# A nanobody on the strands and loops of a DUF4176 protein

The surface we are looking at is a patch of strands framed by loops, with greasy side chains among charged ones. It belongs to a DUF4176 domain-containing protein from Bacillota, and a nanobody covers it. Every structure and binding effect here comes from computation, with nothing measured at the bench.

Here is the target: MAKQLLPNGSVVTLKGATKKLMTIGIEVEMEGDEKTYDYIAIPYPEGYIDSETMFLFMQEDIENVSFVGFVDAEMQVFRTALEETDENDAEKESDS

And the starting nanobody: EVQLVESGGGLVQAGGSLRLSCVASGIRFETSTAAWYRQPPGNERDWVATIGLLRVKYADSVKGRFTVSRDNAKNTLYLQMNSLEPEDTATYYCWDFLAEIWGQGTLVTVSS

Here is the predicted structure of the unmutated complex.
Amino acid sequence: MAKQLLPNGSVVTLKGATKKLMTIGIEVEMEGDEKTYDYIAIPYPEGYIDSETMFLFMQEDIENVSFVGFVDAEMQVFRTALEETDENDAEKESDS
Amino acid sequence: EVQLVESGGGLVQAGGSLRLSCVASGIRFETSTAAWYRQPPGNERDWVATIGLLRVKYADSVKGRFTVSRDNAKNTLYLQMNSLEPEDTATYYCWDFLAEIWGQGTLVTVSS
């Protein structure tokens, strides 16, 4: 089953952390890093401060979810598209 | 439990070099923002450098002399200090933004 990622605007706390984060992006790639991260987030409640206070992490890094962001039909279409892309990429990798 | 443990401090002659380490347990440096601070004897804790997602920022007083790096596999933050001056004498602390905790510090003494 494909990962059900939290919608943007969700507020979470990571394992070992006390500072809350608000998610602002999903399935994020960084230049020079081959890993795809599940989330990019900014501090809560401050919001965007600078590029040094932005955080990349995986769903398994999350300890608590304080707030689940907005979900509507548009978000569900986006989730479906992400799941199809992930499955297609996996099939391409195994199709040799 | 989350802990930060600094090491590598000691006595060094002016002009010398020293590398400090900060090992984290219970939290991953890879997913966080971390910083080095220092507290000179009888003074307040001063910011030295911050390593974040994209770049490292440095205090003007240490630019060109100090370098921060991170080894995610060892969950360790480093501070390479070159061209040390007596004014760099301080207890050096590691700090983690997400855990909101300090290490216990490591003393650096720079003699003339």

Numbering runs sequentially along each chain, without an antibody scheme. Residues are the binder's unless I call them the target's. CDR3 lies along the target's T18 and K19, CDR2 sits near its E52, and CDR1 reaches its A17, F57 and D61. Each mutant is built on and compared with the incumbent, the best design so far.

## CDR2 and CDR3

Let's talk about L53→F + K57→E + A99→Y. It is predicted to hurt binding badly. L53 had rested against target M30, M54 and L56, and K57 against target E52. No reliable pose emerges, so added bulk and charge repulsion are only suspects.

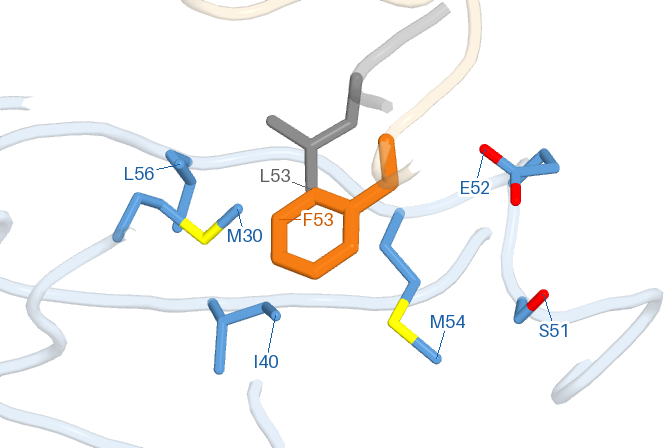
L53→F near target M30, M54 and L56, with the old side chain gray, the new one orange and the target's residues blue. Only one of the repeated predictions is pictured each time, with dashes for its possible hydrogen bonds; the discussion ignores those that don't recur across predictions.

G52→Q + L98→M, applied to this binder, yields a far looser binder in the model. G52 only grazed target E52, while L98 nestled against target K19, L21 and F55. The mutant has no dependable placement, and either mutation could be responsible.

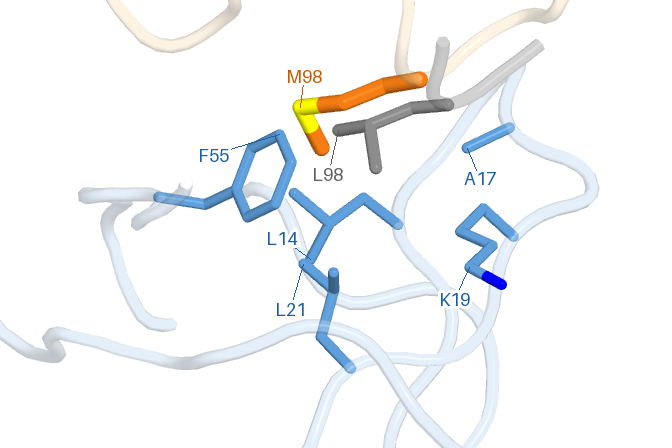
L98→M near target K19, L21 and F55.

The thing to know about R55→K + F97→Y is that it strengthens the predicted interaction. K55 gives up arginine's salt bridge to target E52 but still touches it. Y97 keeps the ring's contacts with target K19, P43 and F55 and adds T53, which may explain the gain. Both mutations enter the incumbent.

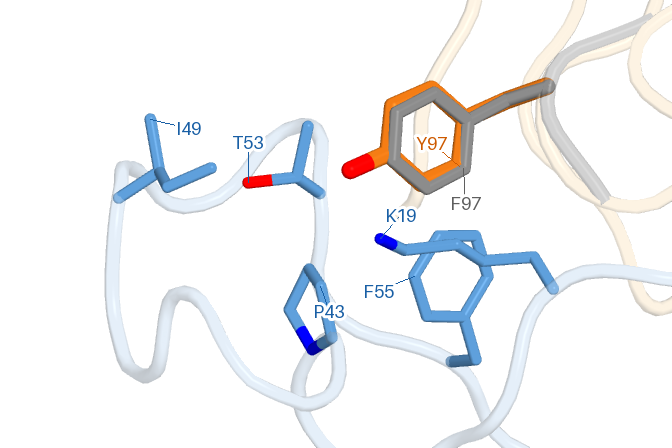
F97→Y among target K19, P43, T53 and F55.

Let's talk about L53→D + A99→V. It hurts computed binding. D53 hydrogen-bonds to the backbone of target L56 but loses target M54, and a charge probably suits this greasy spot poorly. Meanwhile, position 99 and E100 both lose their hydrogen bonds to target T18.

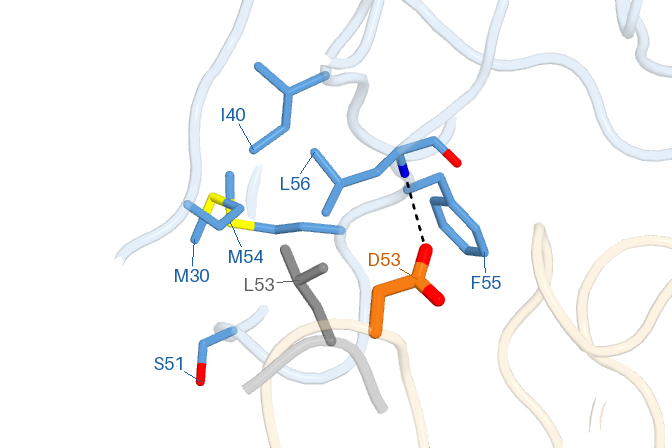
L53→D near target M54 and L56.

## CDR1 and the neighboring loops

E30→K + S32→N yields a binder predicted to be tighter. E30 had only skimmed the target, whereas K30 forms a salt bridge with target D33, so a positive charge seems to suit this edge. N32, like the serine, hardly meets target F55. Nearby, T31 gains target Y37 and L56. We carry both mutations forward.

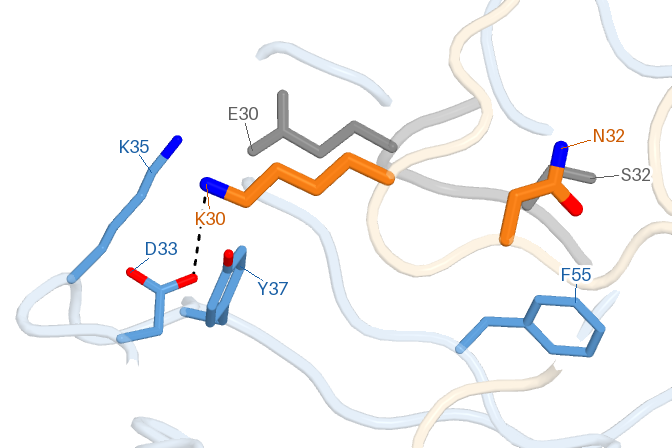
E30→K + S32→N near target D33, K35, Y37 and F55.

The thing to know about R28→I + A99→P + E100→L is that it greatly weakens the modelled interaction. R28's salt bridge to target D61 goes, as does K30's to target D33. P99 keeps the backbone bond to target T18, but leucine cannot replace E100's hydrogen bonds to target T18 and K19. Those polar losses plausibly add up.

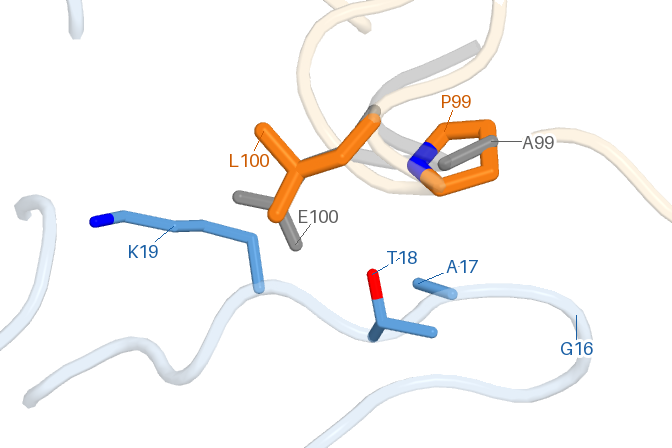
E100→L + A99→P beside target G16, A17, T18 and K19.

Now G26→Y + G52→S + E100→D, which is expected to hurt binding severely. Y26 merely brushes target G16. S52 gains a hydrogen bond to target E52 as T33 loses its own. D100 keeps the charge but loses the bonds to target T18 and K19, suggesting that glutamate's reach matters.

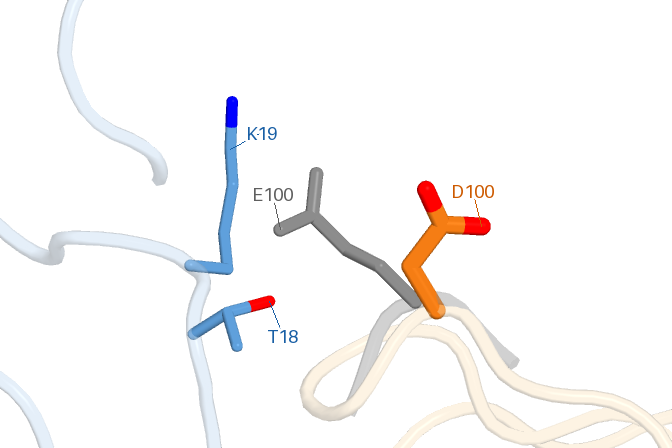
E100→D beside target T18 and K19.

T31→I + V56→E + A99→S gives a much looser binder by prediction. I31 adds target F57 but drops the hydrogen bond to target L56's backbone. E56 makes no lasting contact, and S99 still bonds to target T18, though E100 loses its bond to target K19. These modest shifts don't readily explain so large a fall.

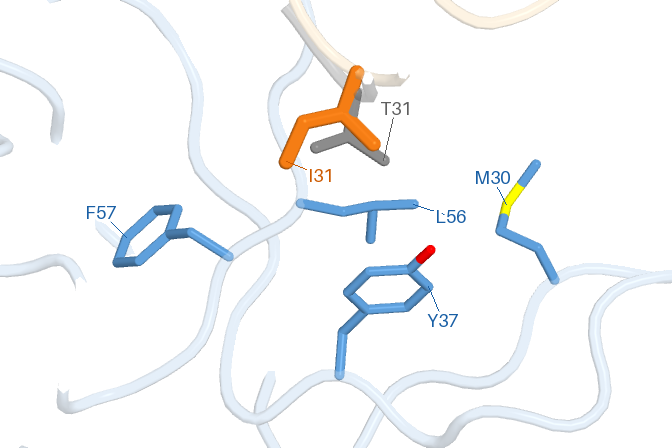
T31→I near target Y37, L56 and F57.

The thing to know about T33→S + L53→I is that it sharply weakens the computed interaction. I53 keeps leucine's partners and adds target I40. But S33 lacks threonine's bond to the backbone of target E52, K30 loses its salt bridge, and T31 loses target Y37 and its bond to target L56. The cost may lie in an unsettled CDR1.

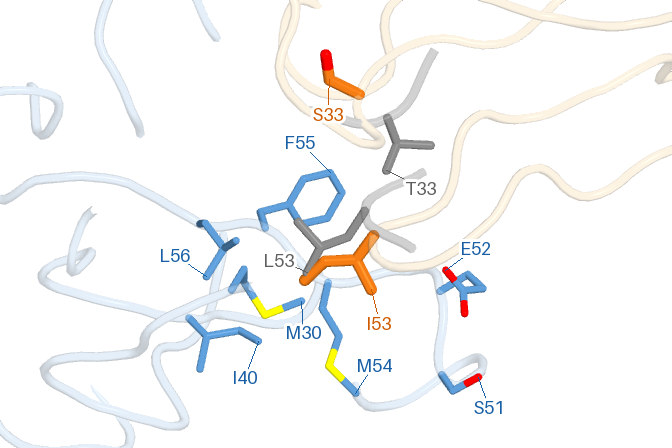
L53→I + T33→S near target I40, E52, M54, F55 and L56.

## CDR3 and the base of CDR2

Let's talk about I27→T + R28→N + Y97→M. It is predicted to hurt binding a great deal. Position 27 lets go of target A17, and position 28 of target D61. M97 still touches target P43 and T53 but misses K19 and F55, perhaps for want of a broad, flat ring.

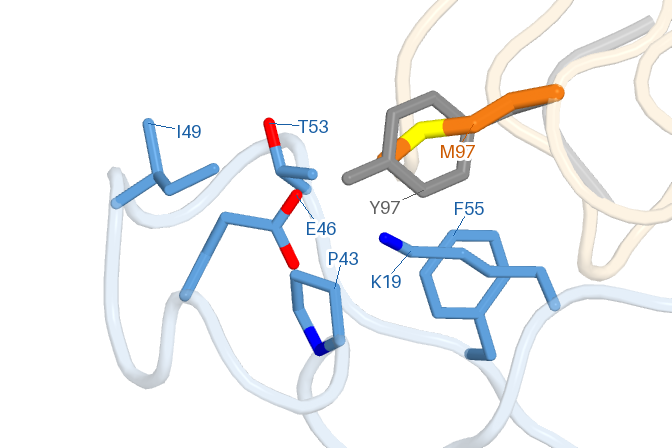
Y97→M among target K19, P43, T53 and F55.

Y97→S + L98→E, applied to the incumbent, yields a far looser predicted binder. There is no trustworthy pose to inspect. Still, it removes the ring and puts a charge where leucine met target L21 and F55, likely stripping CDR3 of its hydrophobic grip.

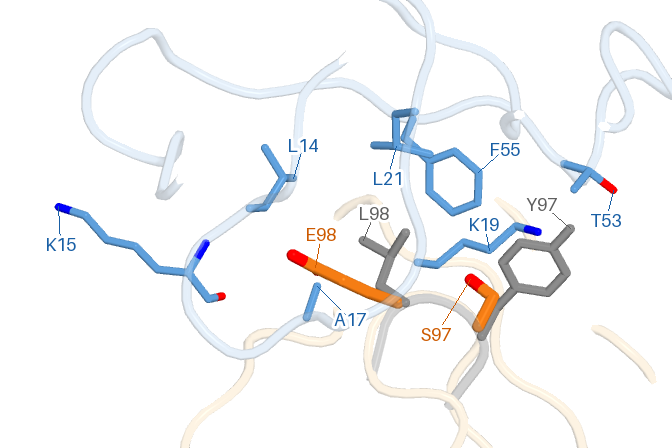
L98→E + Y97→S laid onto the earlier design's pose, near target K19, L21 and F55.

The thing to know about G52→N + K57→S + Y97→H is that it greatly weakens the expected interaction. Serine cannot keep the salt bridge K57 now makes with target D50, and histidine offers a smaller, more polar ring. With the placement uncertain, we can't divide the blame.

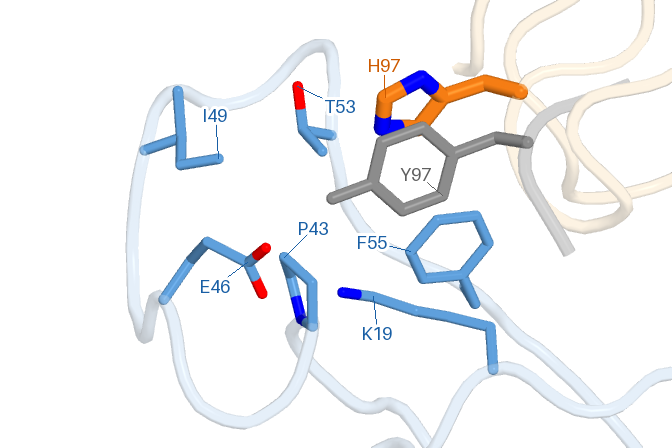
Y97→H near target K19, P43, T53 and F55.

Take G52→D + A99→G. It hurts modelled binding badly, and again no convincing pose appears. Aspartate brings negative charge toward target E52, while glycine may loosen the backbone that bonded to target T18. Both explanations remain guesses.

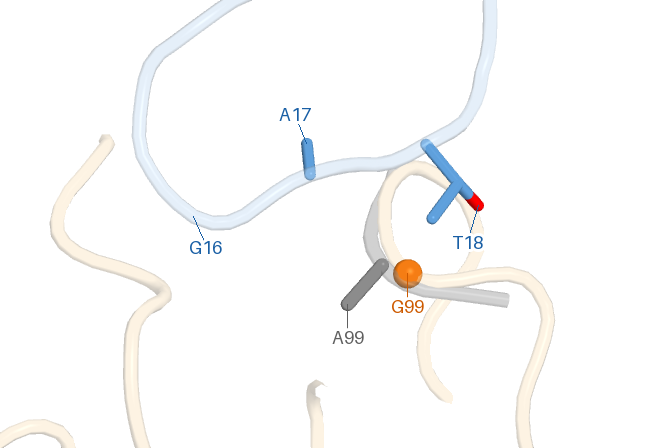
A99→G beside target G16, A17 and T18.

G26→A + G52→E + Y97→F yields a much looser binder in the calculation. A26 scarcely meets the target, and F97 loses target T53. The binder's new E52 sits against the target's E52, a probable repulsion. L53 gains backbone bonds there, but T33's bond and R28's salt bridge disappear.

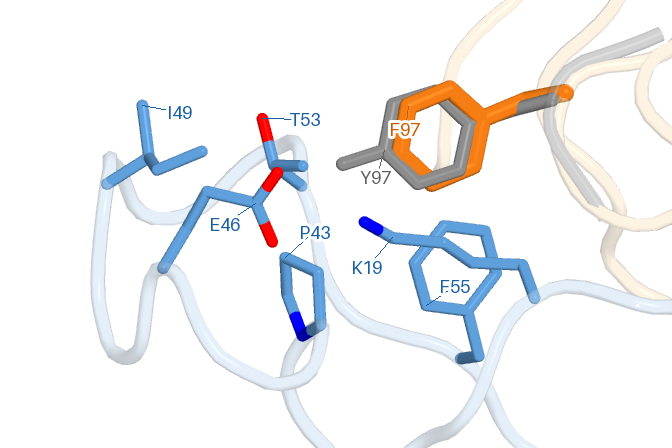
Y97→F among target K19, P43, T53 and F55.

## Across the three loops

The thing to know about T31→F + T33→S + K57→R is that it strengthens the predicted interaction. F31 trades target Y37 and L56 for L14 and D61, and R57 keeps the bridge to target D50. S33 loses its bond to target E52, which L53's backbone now engages. R28 loses its bridge to target D61, and K30 switches there from target D33. T33→S also appeared in a much poorer mutant, so context seems to matter. All three join the incumbent, with none individually credited.

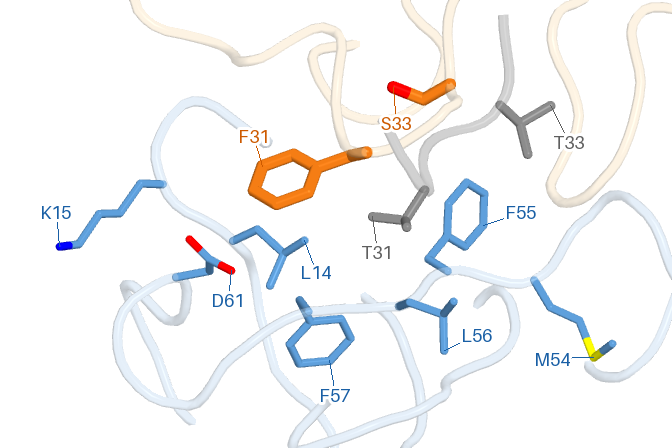
T31→F + T33→S near target L14, F55, L56 and D61.

Let's talk about L53→K + K55→N + E100→S. It is computed to hurt binding severely. K53 adds target M30 and I40, and N55 adds a hydrogen bond to target E52. Yet lysine puts charge among greasy neighbors, and S100 loses glutamate's bonds to target T18 and K19, costs that probably outweigh the additions.

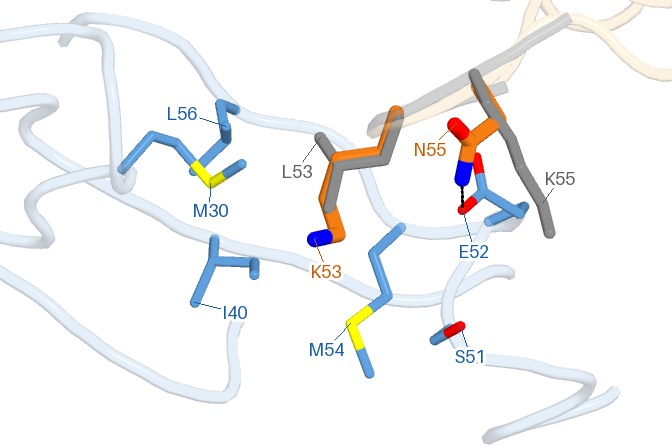
L53→K + K55→N near target M30, I40, E52, M54 and L56.

G26→Y + Y97→F, applied to this binder, yields a looser one by prediction. Y26 now leans on target K15 and G16, and F97 has the same partners as the incumbent's tyrosine. The contacts don't explain the decline.

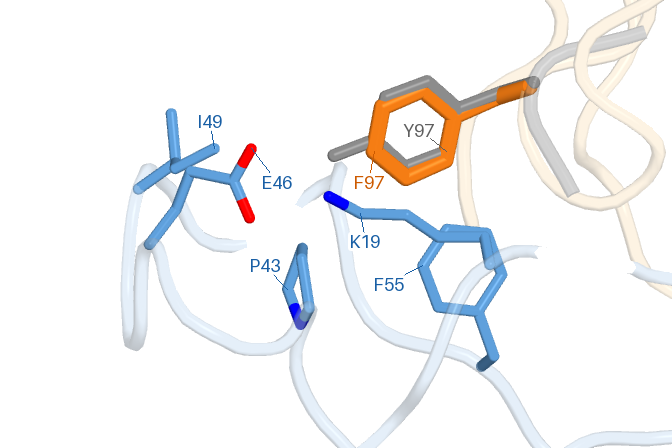
Y97→F among target K19, P43 and F55.

The thing to know about G26→P + L98→R is that it drastically weakens the modelled interaction. No pose is credible. Proline may strain the backbone, and arginine brings charge toward target K19, L21 and F55, where leucine fitted.

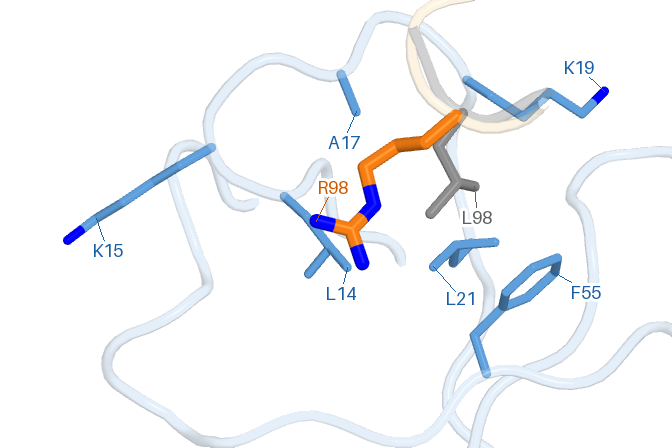
L98→R laid onto the earlier design's pose, near target K19, L21 and F55.

Let's talk about K30→N + L54→Y. It hurts predicted binding. Y54 keeps leucine's contact with target M30 and backbone bond to target E52, and now rests against that glutamate too. N30 abandons the salt bridge to target D61, which looks the likelier cause.

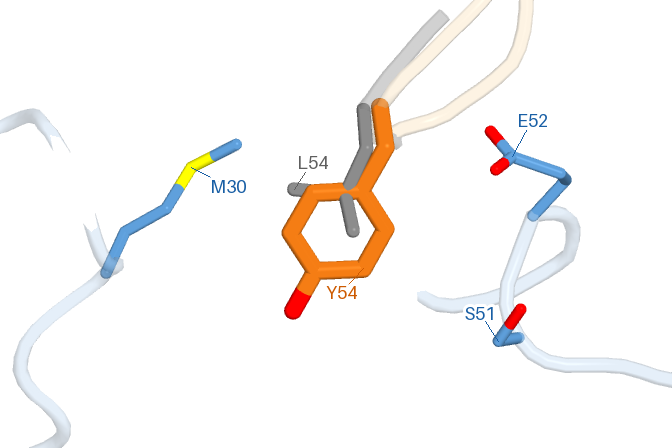
L54→Y near target M30, S51 and E52.

## What this target wants

The best design overall carries E30→K + T31→F + S32→N + T33→S + R55→K + K57→R + F97→Y. Its modelled interface is confident, and it is predicted to bind far better than the start.

Its sequence is: EVQLVESGGGLVQAGGSLRLSCVASGIRFKFNSAAWYRQPPGNERDWVATIGLLKVRYADSVKGRFTVSRDNAKNTLYLQMNSLEPEDTATYYCWDYLAEIWGQGTLVTVSS

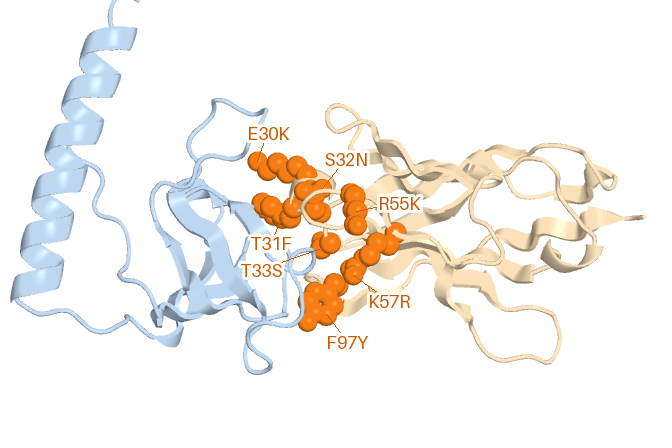
The whole final complex, target pale blue and binder pale orange, with side chains that differ from the start as orange spheres.

Mutations always came in groups, so preferences at single positions are inferences. In CDR3, the predictions favor tyrosine at 97 against target K19, P43 and F55, leucine at 98 against target L21 and F55, and alanine at 99, its backbone bonded to target T18. At 100 they favor glutamate, long enough to hydrogen-bond with target T18 and K19.

In CDR2 they favor leucine at 53 against target M54 and L56, backbone bonds from 53 through 55 to target E52, and a positive side chain at 57 for target D50. In CDR1 they favor isoleucine at 27 beside target G16 and A17, lysine at 30 for target D61, and, in this final setting, phenylalanine at 31 against target L14.

The predictions argue against replacing the glycines at 26 and 52, putting charge at 53 or 98, and shortening or neutralizing E100. Extra contacts alone do not assure a better prediction, especially when established ones are given up elsewhere.